# Minibinder replacements against V-type ATP synthase subunit F

The target is V-type ATP synthase subunit F: MASKTYKIGVVGNRDAILPFRLIGFQTFPVTEATDVVNTLRRLSREDFAIIYLTEDMAAEIPETLAYYDKQVLPAIILIPTHKGVTGLGQRRIRKNVEKAVGQDIL

The starting minibinder is: SEAELNLYIDILQDIKRQLDDAVQKIKEELEAEVAASDDEDDEEEAEEFLQEVKDYASFLLRAAVRIMAAAAAQ

Co-folded model of the target and the binder:
Amino acid sequence: MASKTYKIGVVGNRDAILPFRLIGFQTFPVTEATDVVNTLRRLSREDFAIIYLTEDMAAEIPETLAYYDKQVLPAIILIPTHKGVTGLGQRRIRKNVEKAVGQDIL
Amino acid sequence: SEAELNLYIDILQDIKRQLDDAVQKIKEELEAEVAASDDEDDEEEAEEFLQEVKDYASFLLRAAVRIMAAAAAQ
């Protein structure tokens, strides 16, 4: 019960990370390798323990990933990037966004 | 090391709690929306959306377990 709450961040292309934002996680859209490196550095300094990173962005920064693999935290966890959400799911997310996750998130 | 393994276990337990809480919050909001609706199609759509959310939550947890298990094996 007296467990610590760890900060979780999700980094990737906007469409791929939208489902995570809808379930209440902090998301950080990126488009280029420089953005990814800078974002990971900032999140590490902000004490994020867990960073989910989409595989397409991870492929752009292998040396940066090797650097973080030598550290205990942040734990960088790769997730698939292939659109992230089906077209049907995306339409449903738009329909239910205000009602499903609270009015002030999107 | 043993300290690192214990840290990873604590993180995984916390990730699971955060994911379970998110799923439960979305479930409750969907149930309220369906209860306010006379459209039977809204219930089916809510159930399908909730299942997608559960699938994402399960995937995130499994991904974290896989990475941390690999790290602990080193």
């Amino acid at each position: 019960m007296a467990s610590k709450t760890y900060k979780i961040g999700v980094v990737g292309n906007r469409d791929a990370i939208l489902p995570f934002r809808l379930i209440g996680f902090q998301t950080f859209p990126v488009t280029e390798a420089t953005d990814v490196v800078n974002t990971l550095r900032r999140l590490s300094r902000e004490d994020f323990a867990i960073i989910y990173l989409t595989e397409d962005m991870a492929a752009e920064i292998p040396e940066t990933l090797a650097y973080y693999d030598k550290q205990v935290l942040p734990a960088i966890i790769l997730i698939p990037t292939h659109k992230g959400v089906t077209g049907l799911g995306q339409r449903r997310i738009r329909k239910n966004v205000e009602k499903a996750v609270g009015q002030d998130i999107l | 090391s043993e300290a690192e393994l214990n840290l990873y276990i604590d993180i995984l337990q916390d990730i699971k709690r955060q994911l379970d809480d998110a799923v439960q919050k979305i479930k409750e909001e969907l149930e309220a929306e369906v209860a306010a609706s006379d459209d039977e199609d809204d219930e089916e759509e809510a159930e399908e959306f909730l299942q997608e959310v559960k699938d994402y939550a399960s995937f995130l947890l499994r991904a974290a377990v896989r990475i941390m298990a690999a790290a602990a094996a080193q």

All structures and binding effects here are computed predictions that only experiments could confirm.

## I11L + Q18K + L60H

Problem: Predict the direction in which I11L + Q18K + L60H shifts affinity.

Solution: Sharply downward, by prediction, so the start remains the incumbent. Originally, I11 packs against target Y6 and I50, Q18 hydrogen-bonds to the Y6 backbone, and L60 meets target F20 and Y52. The mutant cannot be placed reliably. Polar histidine may suit that aromatic patch poorly, but no replacement can be singled out.

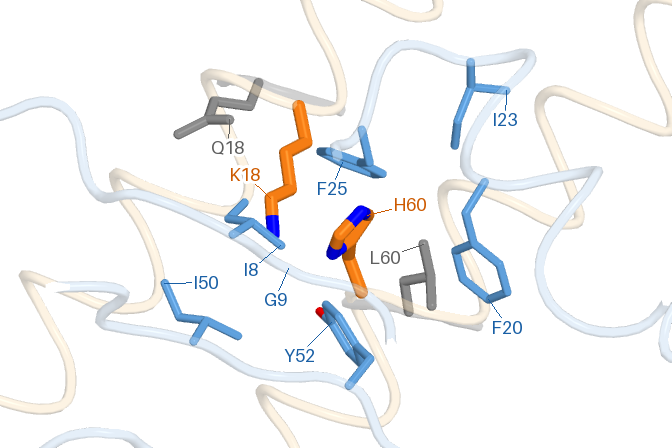
L60H and Q18K overlaid on the incumbent's pose near target F20, I50 and Y52, with old side chains gray, new ones orange and target residues blue. In every panel, a dashed line is a polar contact in that particular model; the text counts only contacts that most of the models share.

## Y8I + I67K

Problem: Is binding preserved, improved, or reduced following Y8I + I67K?

Solution: Predicted binding is greatly improved, and both replacements enter the incumbent. Binder position 8 touches target V72 either way. K67 keeps isoleucine's contact with target I77 and adds a salt bridge to target D69, while binder M68 gains target A75. Lysine's long stem and charged tip plausibly suit this mixed surface, though Y8I may contribute.

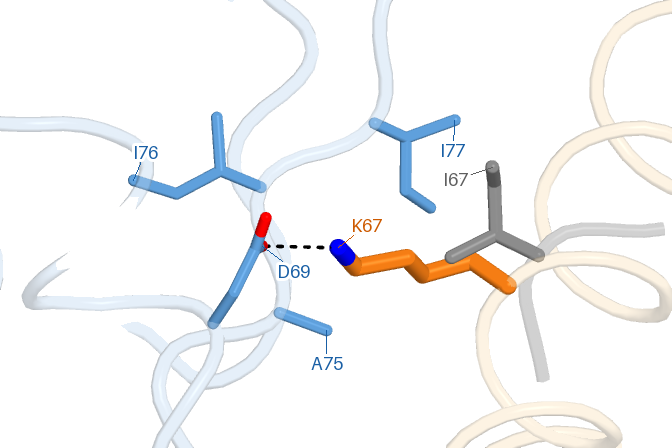
I67K beside target D69, A75, I76 and I77.

## E4D + D10L + D14E

Problem: Classify E4D + D10L + D14E as affinity-enhancing, affinity-reducing, or neutral.

Solution: Strongly affinity-reducing, as modelled. The shorter D4 hardly reaches target V72, and L10 gives up a hydrogen bond to target Y6. E14 still touches Y6 but loses the bond to its backbone and the contact with target T5. Together these losses probably loosen the first helix.

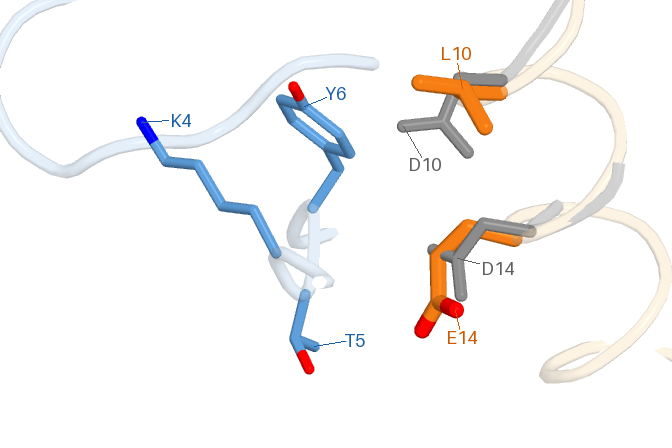
D14E and D10L beside target K4, T5 and Y6.

## I15L

Problem: Which way does I15L shift affinity?

Solution: Upward; predicted affinity rises, and L15 joins the incumbent. Isoleucine here on the first helix contacts target strand residues I8 and I50, whereas leucine keeps only I50. Contact with target I23 passes from binder I26 to A22. Leucine's shape may seat the helix better, but the contacts alone do not explain the gain.

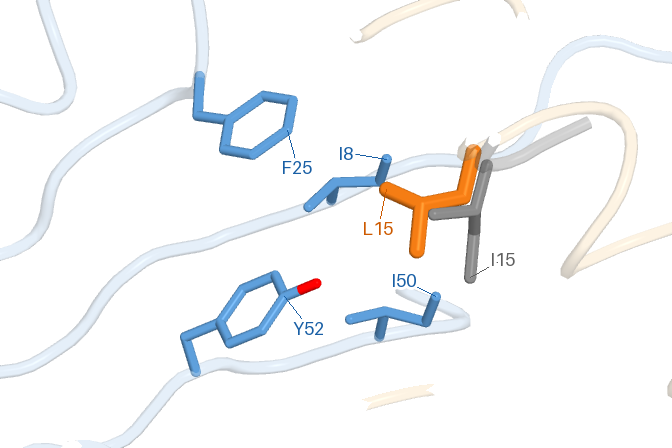
I15L among target I8, F25, I50 and Y52.

## E4I + L30F + F59P

Problem: Does E4I + L30F + F59P preserve, improve, or reduce binding?

Solution: Predicted binding is greatly reduced, with no dependable bound structure. In the incumbent, E4 touches target V72, L30 grazes target R92, and F59 rests on target I79 and P80. Proline within the second helix is a natural suspect because it interrupts backbone hydrogen bonding, although its effect is not isolated.

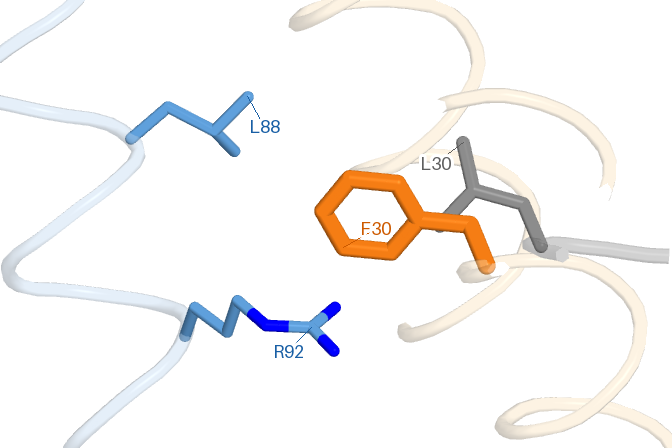
L30F near target L88 and R92.

## I8L + D14E + E29D

Problem: Is I8L + D14E + E29D affinity-enhancing, affinity-reducing, or neutral?

Solution: Affinity-reducing, by prediction. Binder L8 retains target V72, and position 29 makes no lasting contact in either form. E14 again loses target T5 and the Y6 backbone bond, a possible cause. Elsewhere, binder K67 gains a bond to the target I76 backbone, while binder M68 leaves target A75.

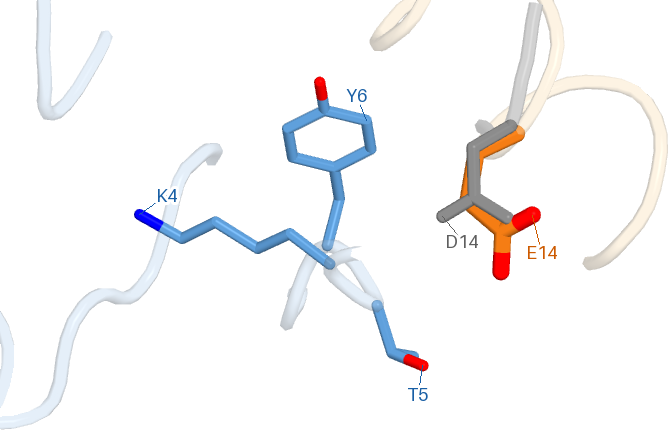
D14E next to target K4, T5 and Y6.

## F59I

Problem: Predict the direction in which F59I moves affinity.

Solution: Downward; affinity is expected to drop. The binder's phenylalanine lies against target I79 and P80, while isoleucine holds neither. The shorter, branched side chain probably cannot span the gap between the second helix and this nonpolar patch.

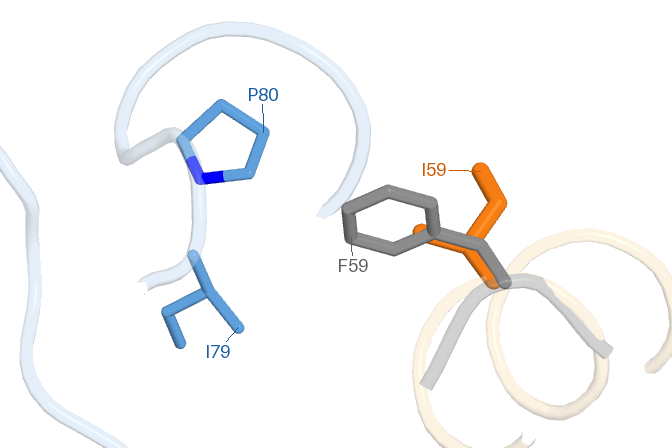
F59I opposite target I79 and P80.

## E48D + L60F

Problem: Is binding preserved, improved, or reduced after E48D + L60F?

Solution: Reduced, as computed. Binder position 48 has no stable partner before or after. F60 keeps leucine's contacts with target F20 and Y52, including a hydrogen bond from its own backbone, and adds target I23 and I79. These additions do not explain the decline; the ring may crowd the site, or aspartate may weaken the helix.

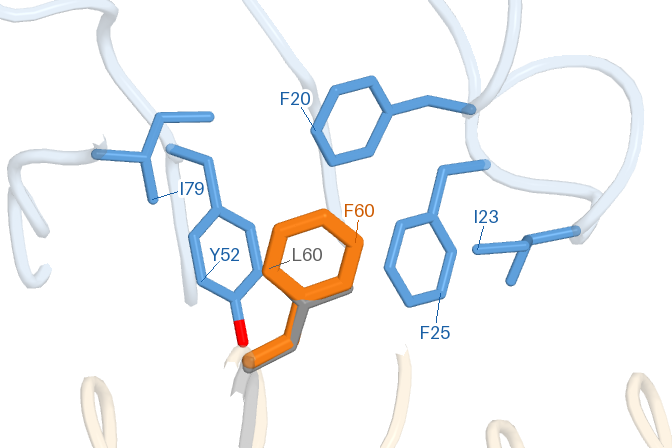
L60F among target F20, I23, F25, Y52 and I79.

## I26R

Problem: Classify I26R as affinity-enhancing, affinity-reducing, or neutral.

Solution: Strongly affinity-reducing in the prediction. Both side chains only brush target L22. Binder A22 loses target I23, while binder Y56 gains target P19. These small shifts hardly account for the fall, but a charge may be costly beside the target's hydrophobic L22 and I23.

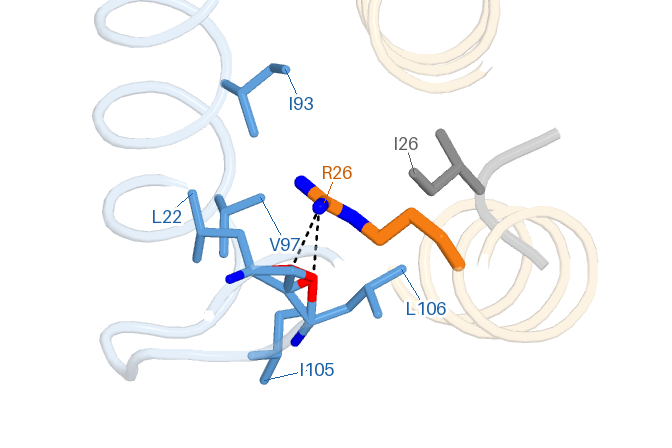
I26R with target L22, I93, V97, I105 and L106.

## E29H + D42G + F49M

Problem: In which direction does E29H + D42G + F49M shift affinity?

Solution: Downward; modelled affinity drops. H29 newly touches target A100, and position 42 has no persistent contact either way. M49 retains target R92 but exchanges target L88 for I93. Either losing the aromatic ring or placing flexible glycine in the second helix could be responsible.

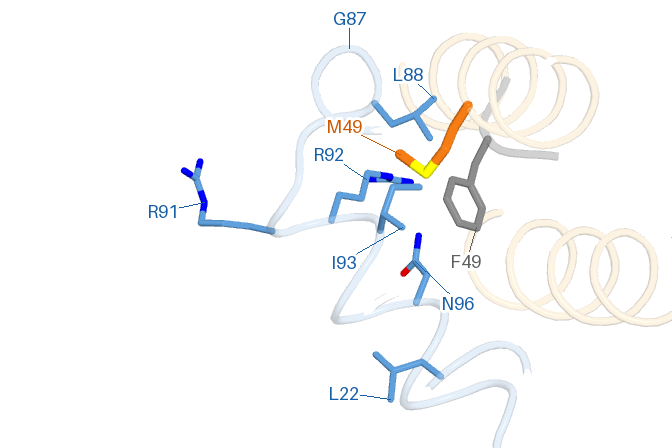
F49M near target L88, R92 and I93.

## E52Y + M68F

Problem: Is binding preserved, improved, or reduced following E52Y + M68F?

Solution: Preserved, by prediction, and the incumbent stays. Binder E52 skims target G87 and L88, whereas its tyrosine replacement rests on target V85. F68 keeps methionine's contact with target A75 and adds target I50. The rings seem to be accommodated without a net benefit.

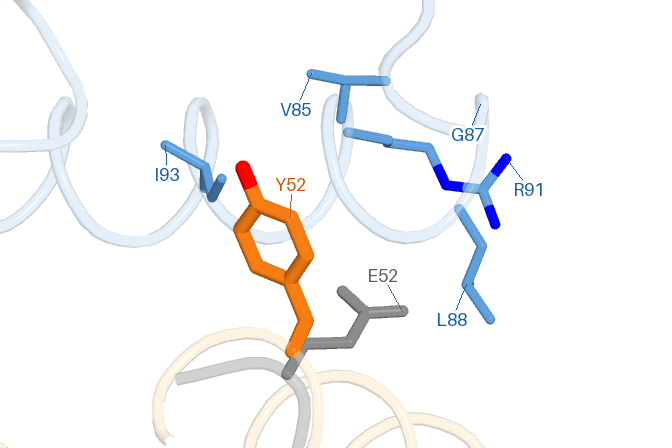
Binder E52Y near target V85, G87 and L88.

## I11A

Problem: Is I11A affinity-enhancing, affinity-reducing, or neutral?

Solution: Strongly affinity-reducing, as computed. Binder I11 nestles among target Y6, A49, I50 and L73, while alanine reaches only Y6. Contacts gained elsewhere, including binder F49 with target R91, do not compensate. Trimming the side chain to a methyl group probably leaves a hydrophobic pocket unfilled.

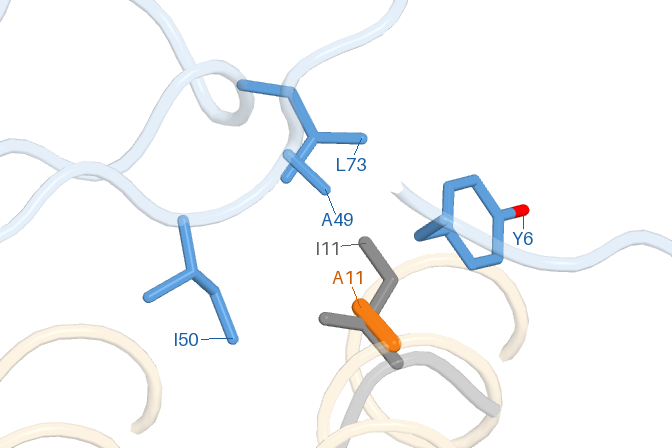
I11A among target Y6, A49, I50 and L73.

## D10W + K67F

Problem: Predict how D10W + K67F shifts affinity.

Solution: Steeply downward in the prediction, and the mutant's placement is uncertain. The incumbent's D10 touches target Y6, while its K67 pairs with target D69 and lies along target I77. Phenylalanine cannot form that salt bridge, and tryptophan may be too bulky beside Y6; either could matter.

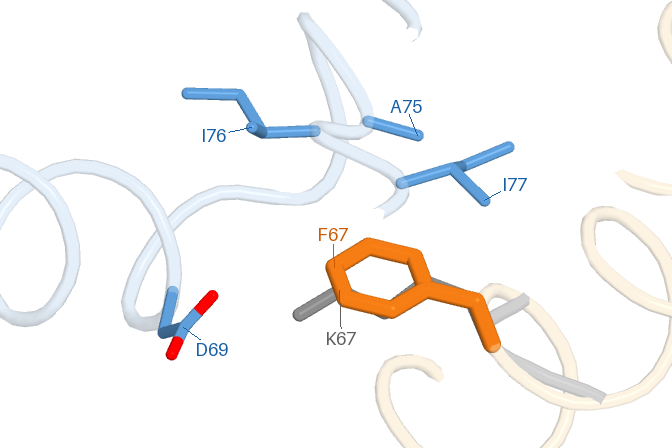
K67F overlaid on the incumbent's pose near target D69, A75, I76 and I77.

## D14S + A22Y + L60W

Problem: Does D14S + A22Y + L60W preserve, improve, or reduce binding?

Solution: Modelled binding is greatly reduced. S14 keeps the bond to the target Y6 backbone but loses its packing. Y22 spreads from target I23 to L22 and G24, and W60 adds target I77, I79 and P80. Meanwhile, binder I8, D10 and I11 lose target V72, Y6 and I50, respectively. The large rings may lever that end of the first helix away.

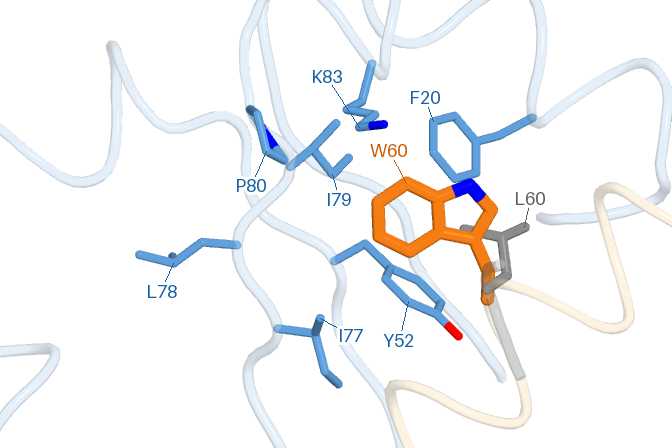
L60W among target F20, Y52, I77, I79 and P80.

## E4K + I8Y + A71L

Problem: Classify E4K + I8Y + A71L as affinity-enhancing, affinity-reducing, or neutral.

Solution: Affinity-enhancing, by prediction, and all three enter the incumbent. Binder K4 still touches target V72, and the restored Y8 adds a hydrogen bond to the V72 backbone. L71 reaches target D69 and A75, where alanine has no regular partner, and binder Q74 bonds to the D69 backbone. Both ends of the binder may be better secured, though the credit cannot be divided.

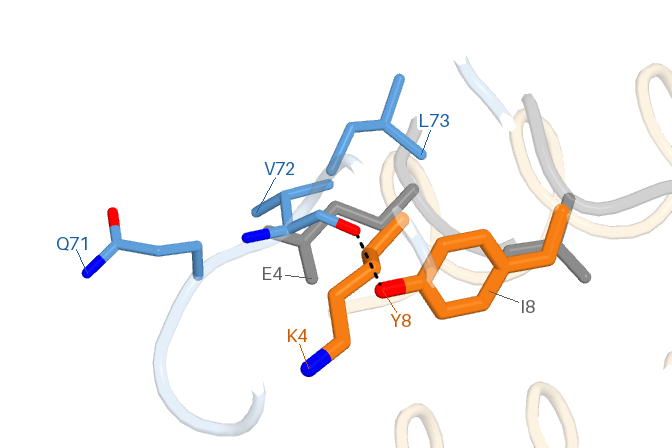
Binder I8Y and E4K beside target Q71, V72 and L73.

## D14S + Y56F

Problem: Which way does D14S + Y56F move affinity?

Solution: Neither way; predicted affinity is about unchanged, and the incumbent stays. S14 loses target T5 but keeps the Y6 backbone bond. F56 retains target F20 and G84, trading V85 for P19, I23 and L88. The tyrosine hydroxyl appears dispensable, unless the replacements offset each other.

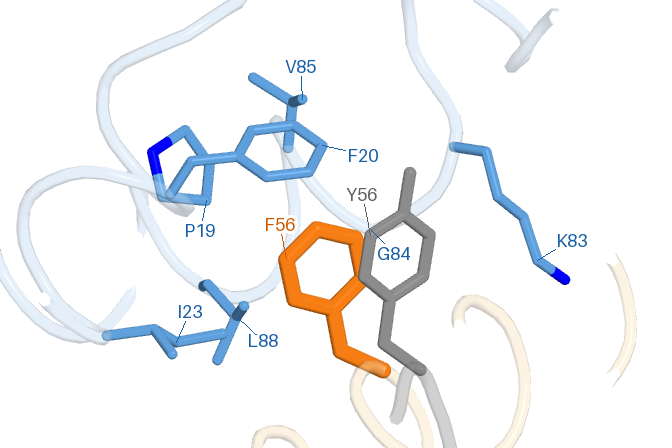
Y56F among target P19, F20, I23, G84, V85 and L88.

## D14Y

Problem: Is binding preserved, improved, or reduced following D14Y?

Solution: Preserved, as modelled, so the incumbent keeps D14. Tyrosine maintains the contacts with target T5 and Y6, including the backbone bond, and adds target I8, while binder Q18 loses its own bond to Y6. Hydrogen bonding at position 14 may matter more than charge or size.

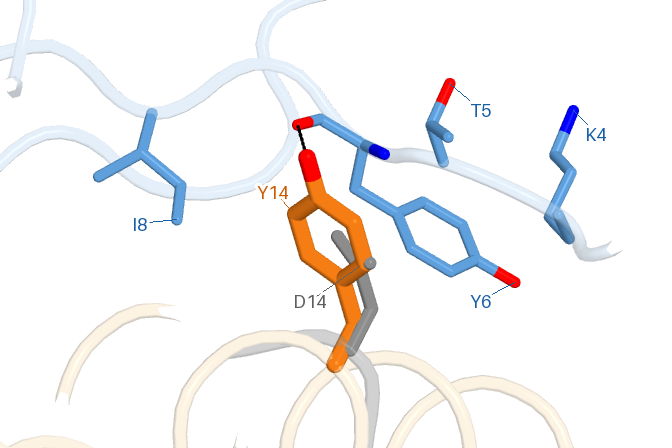
D14Y beside target K4, T5, Y6 and I8.

## D39E

Problem: Is D39E affinity-enhancing, affinity-reducing, or neutral?

Solution: Neutral, by prediction, and it is not carried forward. Neither acid in this binder loop holds on to the target. The salt bridge between binder D42 and target K99 disappears, suggesting that it contributes little.

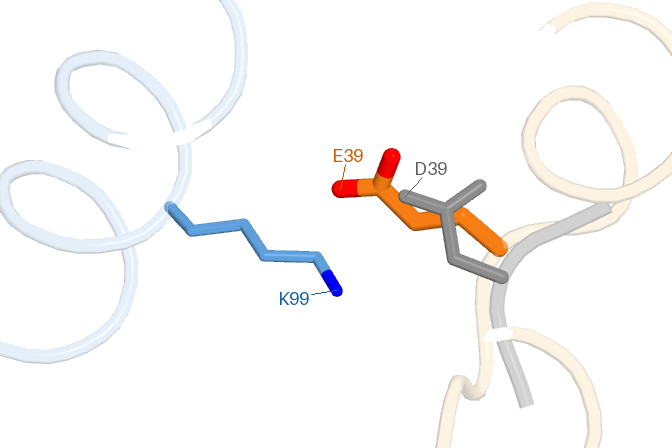
D39E with target K99.

## A22M + D39K

Problem: Predict the direction in which A22M + D39K shifts affinity.

Solution: Neither direction; computed affinity is about the same, and the incumbent stays. M22 trades target I23 for F25, binder I26 takes over I23, and position 39 remains unengaged. Salt bridges to target K95 and K99 lapse, as does binder F59's contact with target I79. Gains and losses may balance.

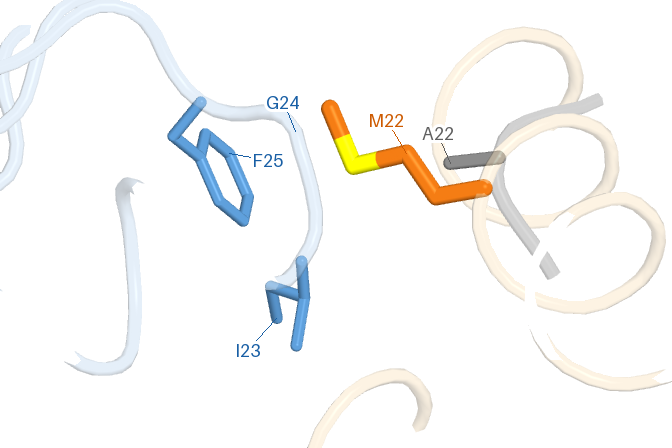
A22M beside target I23, G24 and F25.

## What the predictions favor

The best design carries E4K + I15L + I67K + A71L, with position 8 back at tyrosine, and is predicted to bind far better than the start: SEAKLNLYIDILQDLKRQLDDAVQKIKEELEAEVAASDDEDDEEEAEEFLQEVKDYASFLLRAAVRKMAALAAQ

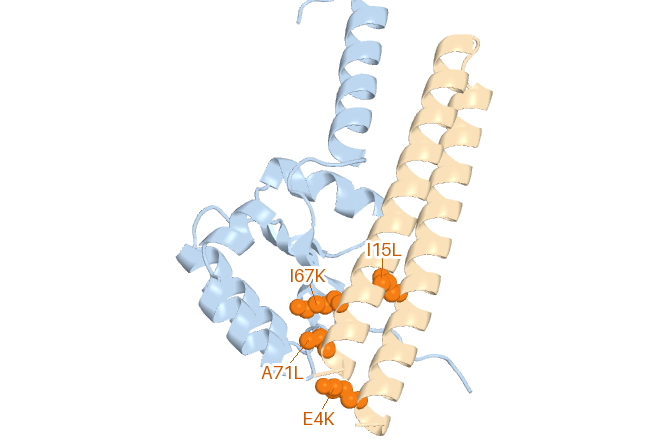
The final complex, with the target pale blue, the binder pale orange and side chains that differ from the start as orange spheres.

On the binder's first helix, the predictions favor isoleucine at 11 to fill the pocket of target Y6, A49, I50 and L73, leucine at 15 against target I50, and isoleucine over arginine at 26. Position 14 appears to need a hydrogen bond to the target Y6 backbone, which aspartate, serine and tyrosine supply and glutamate does not.

On the second helix, they favor phenylalanine at 59 against target I79 and P80. Combined mutants also support, less directly, F49 against target L88 and R92, L60 against target F20 and Y52, and K67 and L71 beside target D69.

The predictions argue against shrinking I11 or F59 and, more tentatively, against rings at 60 or proline and glycine within the second helix. Loop position 39 tolerates either charge, and extra bulk that adds contacts does not by itself raise predicted affinity.